The binder, an antibody Fv, covered a patch of helices and loops on a TonB C-terminal domain-containing protein from Myxococcota. The patch mixed exposed hydrophobic side chains with several lysines and arginines.

Target sequence: MNGRLEPALIQKIVRANFDGMRKCYEAGLARNARLEGRVATRFVIEQDGTVSDAVPVSDPAVGSTGPGDVPLPDAEVTACVAARLKMLRFPEPNGGIVRVVYPIVFHPGN

Starting design: VH: EVQLVQSGAEVKKPGASVKVSCKASGYTSTNYMMYWVRQAPGQGLEWIGEISFDVGVANFNEKFKSRATLTVDTSTSTAYLELSSLRSEDTAVYYCARSHKGDYWGQGTLVTVSS VL: DIQMTQSPSSLSASVGDRVTITCKASQNIEVFLAWFQQKPGKAPKGLIYSASKLHSGVPSRFSGSGSGTDFTLTISSLQPEDFATYYCQQYFSTPFTFGQGTKVEIK

All structures and binding effects here were computed, and none was measured at the bench. Binder residues carry H: or L: for the heavy or light chain, and target residues have no prefix. Numbering runs sequentially along each chain rather than following an antibody scheme.

At the start, the heavy chain lay over the helix bearing R84, K86 and M87 and reached T50 on a strand. The light chain covered the helical stretch from L9 to N17, and the loop from R89 to E92, where both chains met.

## Variant 1: L:Y91H and L:S93L

All told, the variant with L:Y91H and L:S93L in CDR-L3 was predicted to bind more weakly than the starting design. L:Y91 had grazed R89, whereas histidine made no lasting contact. L:S93 had rested on A16, and the bulkier leucine lay against N17 instead.

H:N31 gained a hydrogen bond to the V51 backbone and H:M33 reached R89, but the H:A58 backbone bond to R84 and the L:F96 contact with R89 disappeared. Such scattered changes suggested that the binder had shifted. Neither swap was kept.

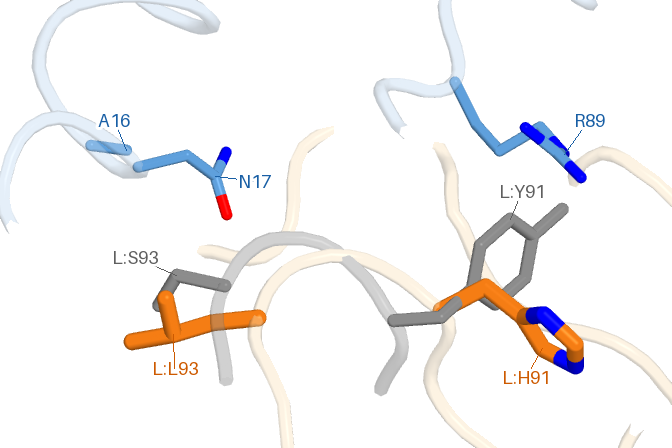
L:S93L and L:Y91H with target A16, N17 and R89; in the close-ups, old side chains are gray, new ones orange and target residues blue. Here and below, any dashes link polar atoms that lie close in one sampled model; the text goes by what most predictions agree on, which may be fewer bonds.

## Variant 2: H:V57E and L:F32Y

Per the model, H:V57E with L:F32Y probably lowered affinity sharply, and the complex could not be placed reliably. H:V57, in CDR-H2, had leaned on R84 and M87. L:F32, in CDR-L1, had nestled among I13, R89, F90 and P91. Both swaps put polar groups into largely nonpolar contacts, a plausible cost, though their shares could not be separated. Both were dropped.

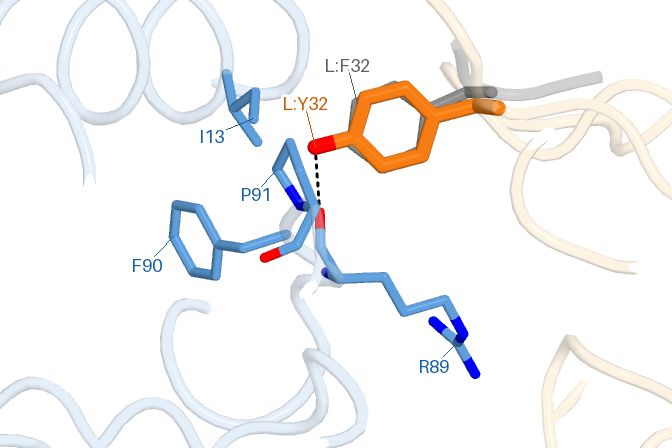
L:F32Y with target I13, R89, F90 and P91.

## Variant 3: L:F32W

In terms of predicted binding, L:F32W alone was a long step backward from the starting design. No dependable pose emerged. Tryptophan is aromatic like phenylalanine but larger, so the space bounded by I13 and the R89–P91 loop probably could not take the extra bulk. The swap was discarded.

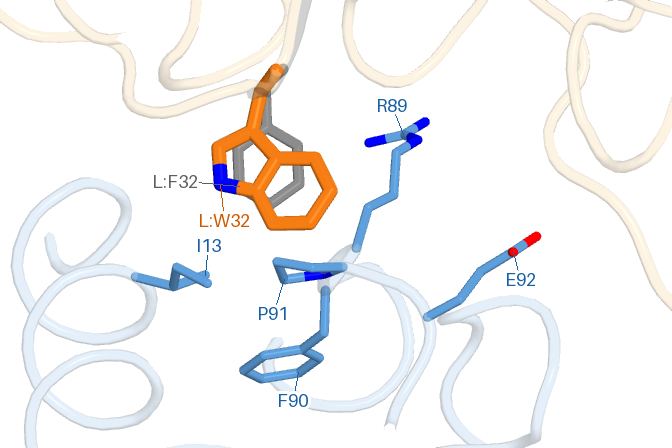
L:F32W, laid onto the earlier design's pose, with target I13, R89, F90, P91 and E92.

## Variant 4: H:D54T and L:F96L

Given H:D54T and L:F96L, the model expected greatly diminished binding and settled on no clear arrangement. H:D54, in CDR-H2, had formed a salt bridge with K86, which neutral threonine cannot make. L:F96, in CDR-L3, had lain against R89, and leucine lacks its flat ring. Either loss could have mattered, and neither swap was retained.

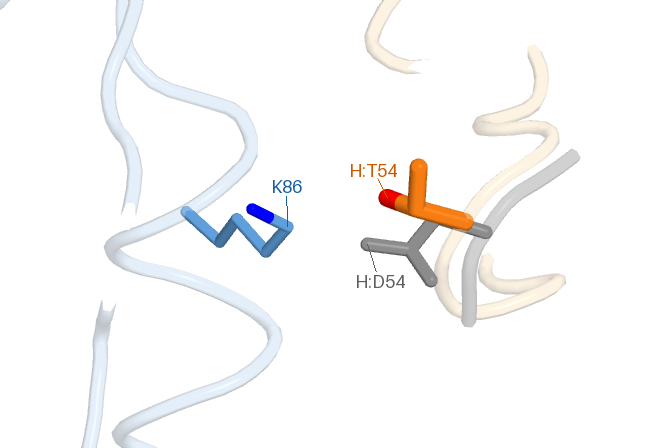
H:D54T with target K86.

## Variant 5: H:A58P and H:H100N

For the variant with H:A58P and H:H100N, we expected much weaker binding than for the starting design. Its position on the target was uncertain. H:A58 had hydrogen-bonded to R84 through its backbone, which proline could have distorted. H:H100, in CDR-H3, had touched T50, and asparagine offers less surface for that contact. The pair was set aside with the cause unresolved.

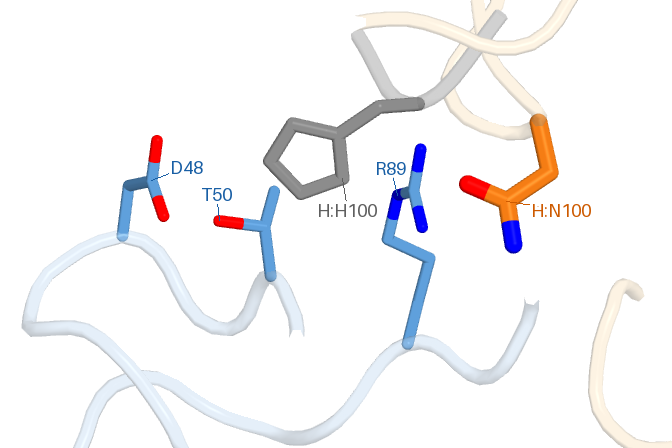
H:H100N with target D48, T50 and R89.

## Variant 6: H:V57T and L:K53Y

With H:V57T and L:K53Y engineered in, the binder was predicted to be a far looser partner, with no trustworthy pose. Threonine resembles valine in shape but would bring a hydroxyl to the contact with R84 and M87. Tyrosine removed the charge that L:K53, in CDR-L2, had paired with E92. Either could explain the decline, and both were dropped.

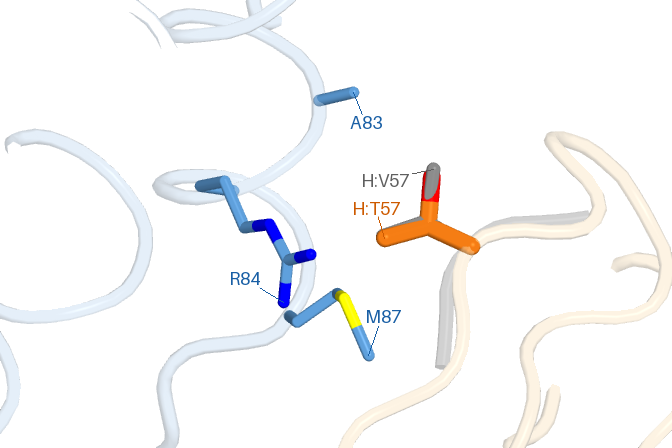
H:V57T, laid onto the earlier design's pose, with target A83, R84 and M87.

## Variant 7: L:E30Y

All told, the L:E30Y variant was computed to bind much more weakly than the starting design. The model could not dock it convincingly. L:E30, in CDR-L1, had rested against L9 and formed a salt bridge with K12. A bulky neutral ring probably suited this spot beside a lysine less well than an acid did. The starting design remained the best so far.

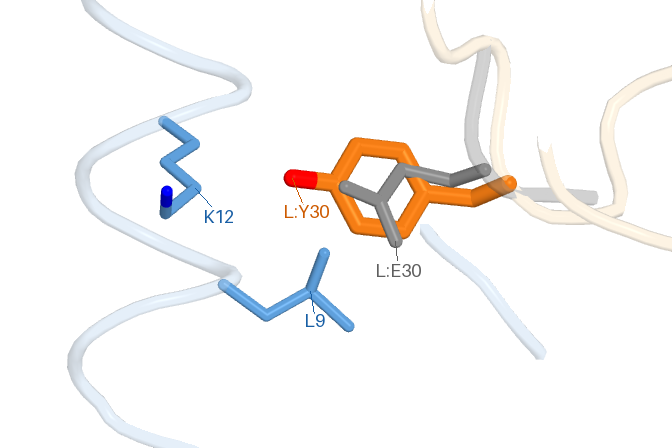
L:E30Y with target L9 and K12.

## Variant 8: H:V57L

Per the model, H:V57L probably boosted affinity over the starting design. Leucine met the same residues as valine, R84 and M87, and nearby H:V55 now touched M87 too. The longer nonpolar side chain likely fitted more snugly against the methionine and the hydrocarbon stem of the arginine. Since the swap came alone, the gain could be assigned to it. This became the best design so far.

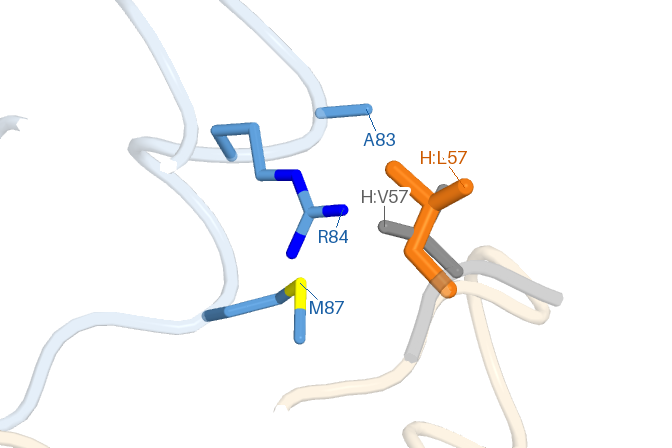
H:V57L with target A83, R84 and M87.

## Variant 9: H:L57F and L:F32P

In terms of predicted binding, H:L57F with L:F32P was a step backward from the best design so far. Phenylalanine at H:57 kept R84 and M87 and extended to A83. Proline at L:32 held only P91, where the ring had also covered I13 and F90. L:Y49 gained contact with E92, and L:F92 with K12 and I13.

The added contacts did not make up for whatever was lost. Proline may have strained CDR-L1, or the ring at H:57 may have been too large. Neither swap was carried forward.

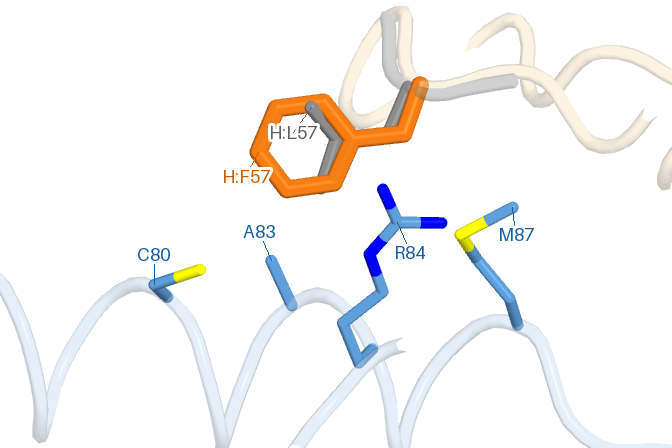
H:L57F with target C80, A83, R84 and M87.

## Variant 10: L:E30K and L:Y49G

Given L:E30K and L:Y49G, the model expected severely diminished binding and gave no reliable pose. Lysine replaced the acid that had lain on L9 and paired with K12, so repulsion was a likely contributor. The framework residue L:Y49 had only brushed E92, but glycine could also have removed support for the neighbouring loops. Both were rejected.

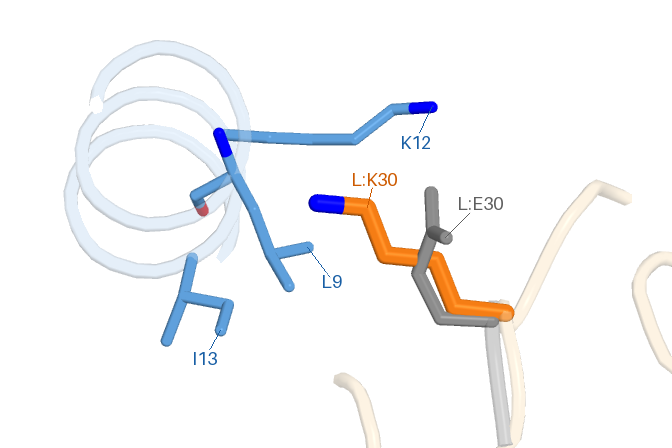
L:E30K, laid onto the earlier design's pose, with target L9, K12 and I13.

## Variant 11: L:F32L and L:F92Y

For the variant with L:F32L and L:F92Y, we expected stronger binding than for the best design so far. Leucine at L:32 kept P91 but gave up I13 and F90. Tyrosine at L:92, in CDR-L3, preserved the A16 contact and the backbone hydrogen bond to N17, and also reached I13. Elsewhere H:K101 formed a salt bridge with D48, L:V31 met P91, and L:K53 settled against E92.

Coverage of I13 had thus passed from one loop to another, and the smaller residue at L:32 may have let the light chain sit closer. Neither swap could be credited alone. Both joined H:V57L in the new best design so far.

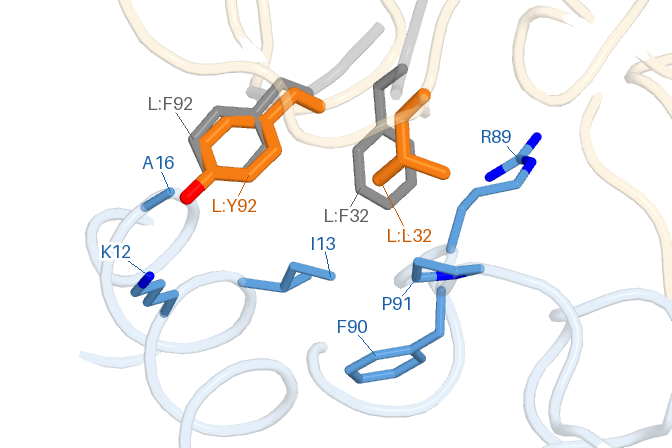
L:F32L and L:F92Y with target K12, I13, A16, R89, F90 and P91.

## Variant 12: H:T28I

With H:T28I engineered in, the binder was predicted to be an essentially unchanged partner. Neither threonine nor isoleucine at this CDR-H1 position engaged the target consistently, which fitted the neutral result. H:D54 lay closer against K86, while the bridge from H:K101 to D48 vanished. The swap was not kept.

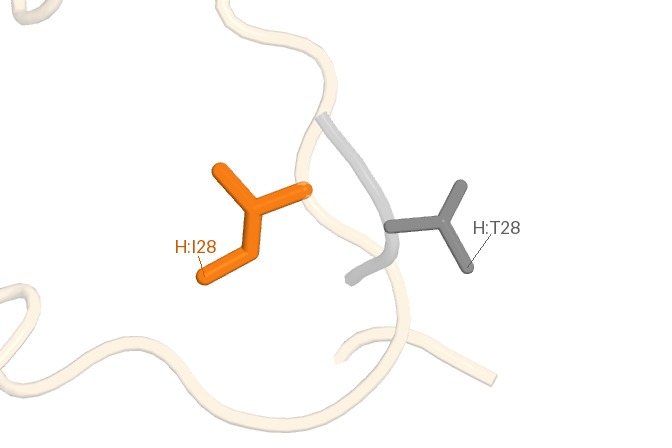
H:T28I, with the old binder laid onto the new pose and no target residue near enough to draw.

## Variant 13: H:S99D and L:F96Y

All told, the variant with H:S99D and L:F96Y was predicted to bind about as well as the best design so far. In CDR-H3, aspartate turned a glancing contact with R89 into a salt bridge. L:F96 had by then no persistent target contact, and tyrosine only skimmed M87. H:E50 gained contact with M87 and L:Y49 hydrogen-bonded to E92, but H:L57 lost M87.

That loss, or the cost of stripping water from the charges, may have offset the new bridge. Neither swap was adopted.

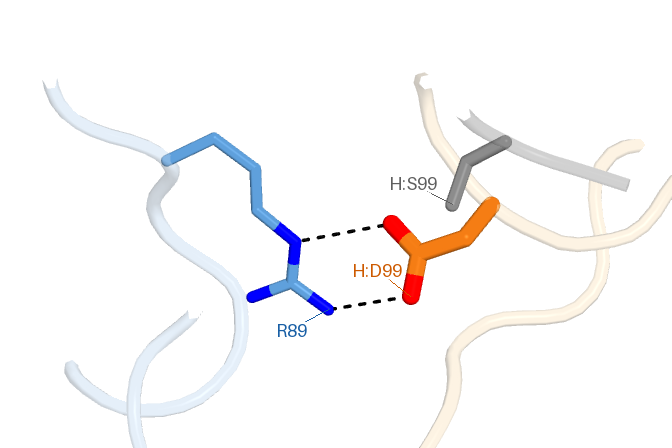
H:S99D with target R89.

## Variant 14: H:S52F and L:K53L

Per the model, H:S52F with L:K53L probably lowered affinity steeply, leaving the pose undetermined. H:S52, in CDR-H2, had sat at the edge of M87, where a phenyl ring may not have fitted. L:K53 had both lain against E92 and paired with its charge, which leucine cannot do. Both tested replacements of L:K53 fared badly, but each came with another swap, so its role stayed unproven. This pair was discarded.

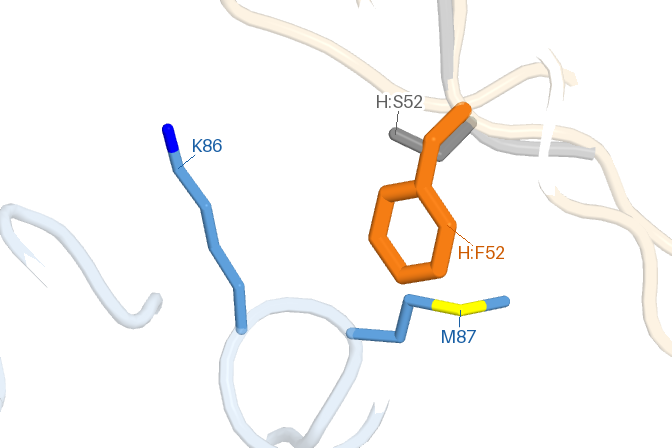
H:S52F, laid onto the earlier design's pose, with target K86 and M87.

## Variant 15: L:L32V and L:Y49A

In terms of predicted binding, L:L32V with L:Y49A was neither a gain nor a loss. Valine held P91 as leucine had, and alanine gave up the faint touch of L:Y49 on E92. L:S50 met P91 and hydrogen-bonded to the E92 backbone. H:K101 left D48 and took over the E92 salt bridge from L:K53.

These exchanges appeared to balance, suggesting that E92 could accept a lysine from either chain. The best design so far stayed as it was.

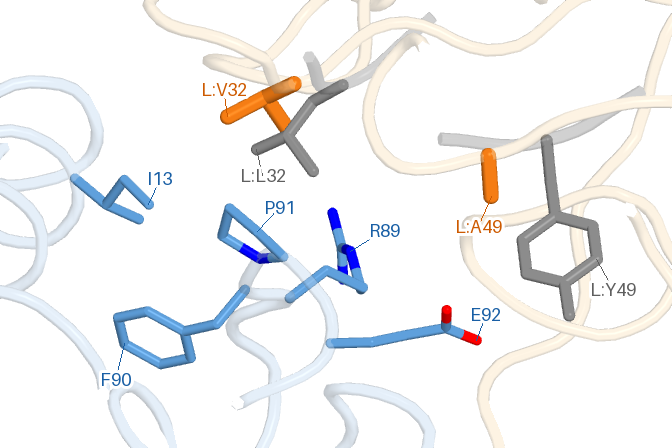
L:L32V and L:Y49A with target I13, R89, F90, P91 and E92.

## Variant 16: L:E30D and L:S93A

Given L:E30D and L:S93A, the model expected improved binding over the best design so far. Aspartate kept L9 and added P91, although the salt bridge with K12 was gone. Alanine at L:93 rested on A16 as serine had.

The shorter acid may have fitted better while keeping negative charge near K12, and a methyl group may have suited nonpolar A16 better than a hydroxyl. The contacts did not show which mattered more. Both swaps were kept.

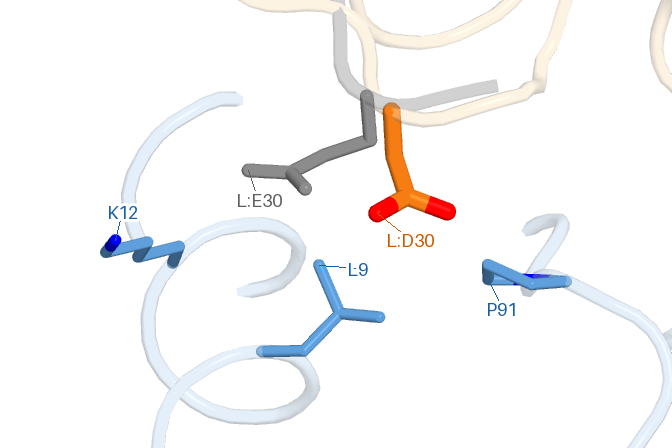
L:E30D with target L9, K12 and P91.

## The final design

Variant 16 was the best overall, carrying H:V57L, L:E30D, L:F32L, L:F92Y and L:S93A. It was predicted to bind far more strongly than the starting design, and its interface was modelled with confidence.

Final design: VH: EVQLVQSGAEVKKPGASVKVSCKASGYTSTNYMMYWVRQAPGQGLEWIGEISFDVGLANFNEKFKSRATLTVDTSTSTAYLELSSLRSEDTAVYYCARSHKGDYWGQGTLVTVSS VL: DIQMTQSPSSLSASVGDRVTITCKASQNIDVLLAWFQQKPGKAPKGLIYSASKLHSGVPSRFSGSGSGTDFTLTISSLQPEDFATYYCQQYYATPFTFGQGTKVEIK

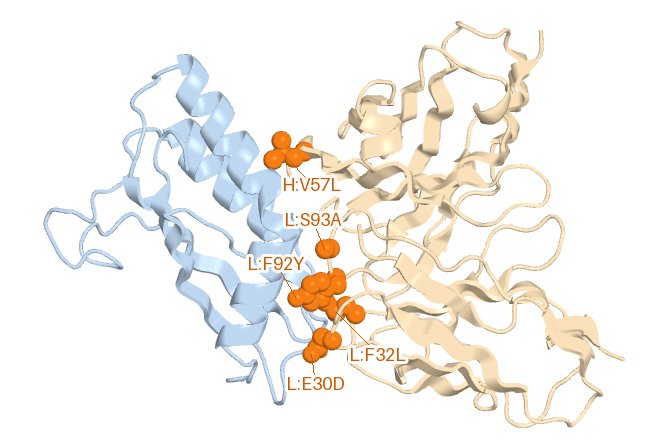
The whole final complex, with the target pale blue, the binder pale orange and side chains that differ from the start as orange spheres.

## What this target wants

On the A83–M87 helix, the predictions favored nonpolar cover from H:M33, H:V55 and especially leucine at H:57, the only gain traced to a single swap. Around that cover, the final model kept the H:D54 salt bridge with K86 and hydrogen bonds to R84 from H:N59 and the H:A58 backbone. H:Y35 and L:Y91 engaged R89.

On the light chain, they favored a medium aliphatic residue at L:32 against F90 and P91, a short acid at L:30 by L9 and P91, tyrosine at L:92 over I13 and A16, and a small residue at L:93. The backbones of L:Y92 and L:T94 bonded to N17, and a lysine partnered E92. Most of these preferences came from paired swaps and were correspondingly less certain.

The predictions argued most clearly against tryptophan at L:32 and tyrosine at L:30. More tentatively, they disfavored polar residues at H:57, lysine at L:30, bulk at H:52 or L:93, proline at H:58 or L:32, and removing the charge at H:54 or L:53. Overall, they favored modest adjustments of fit, and an added salt bridge did not guarantee a gain.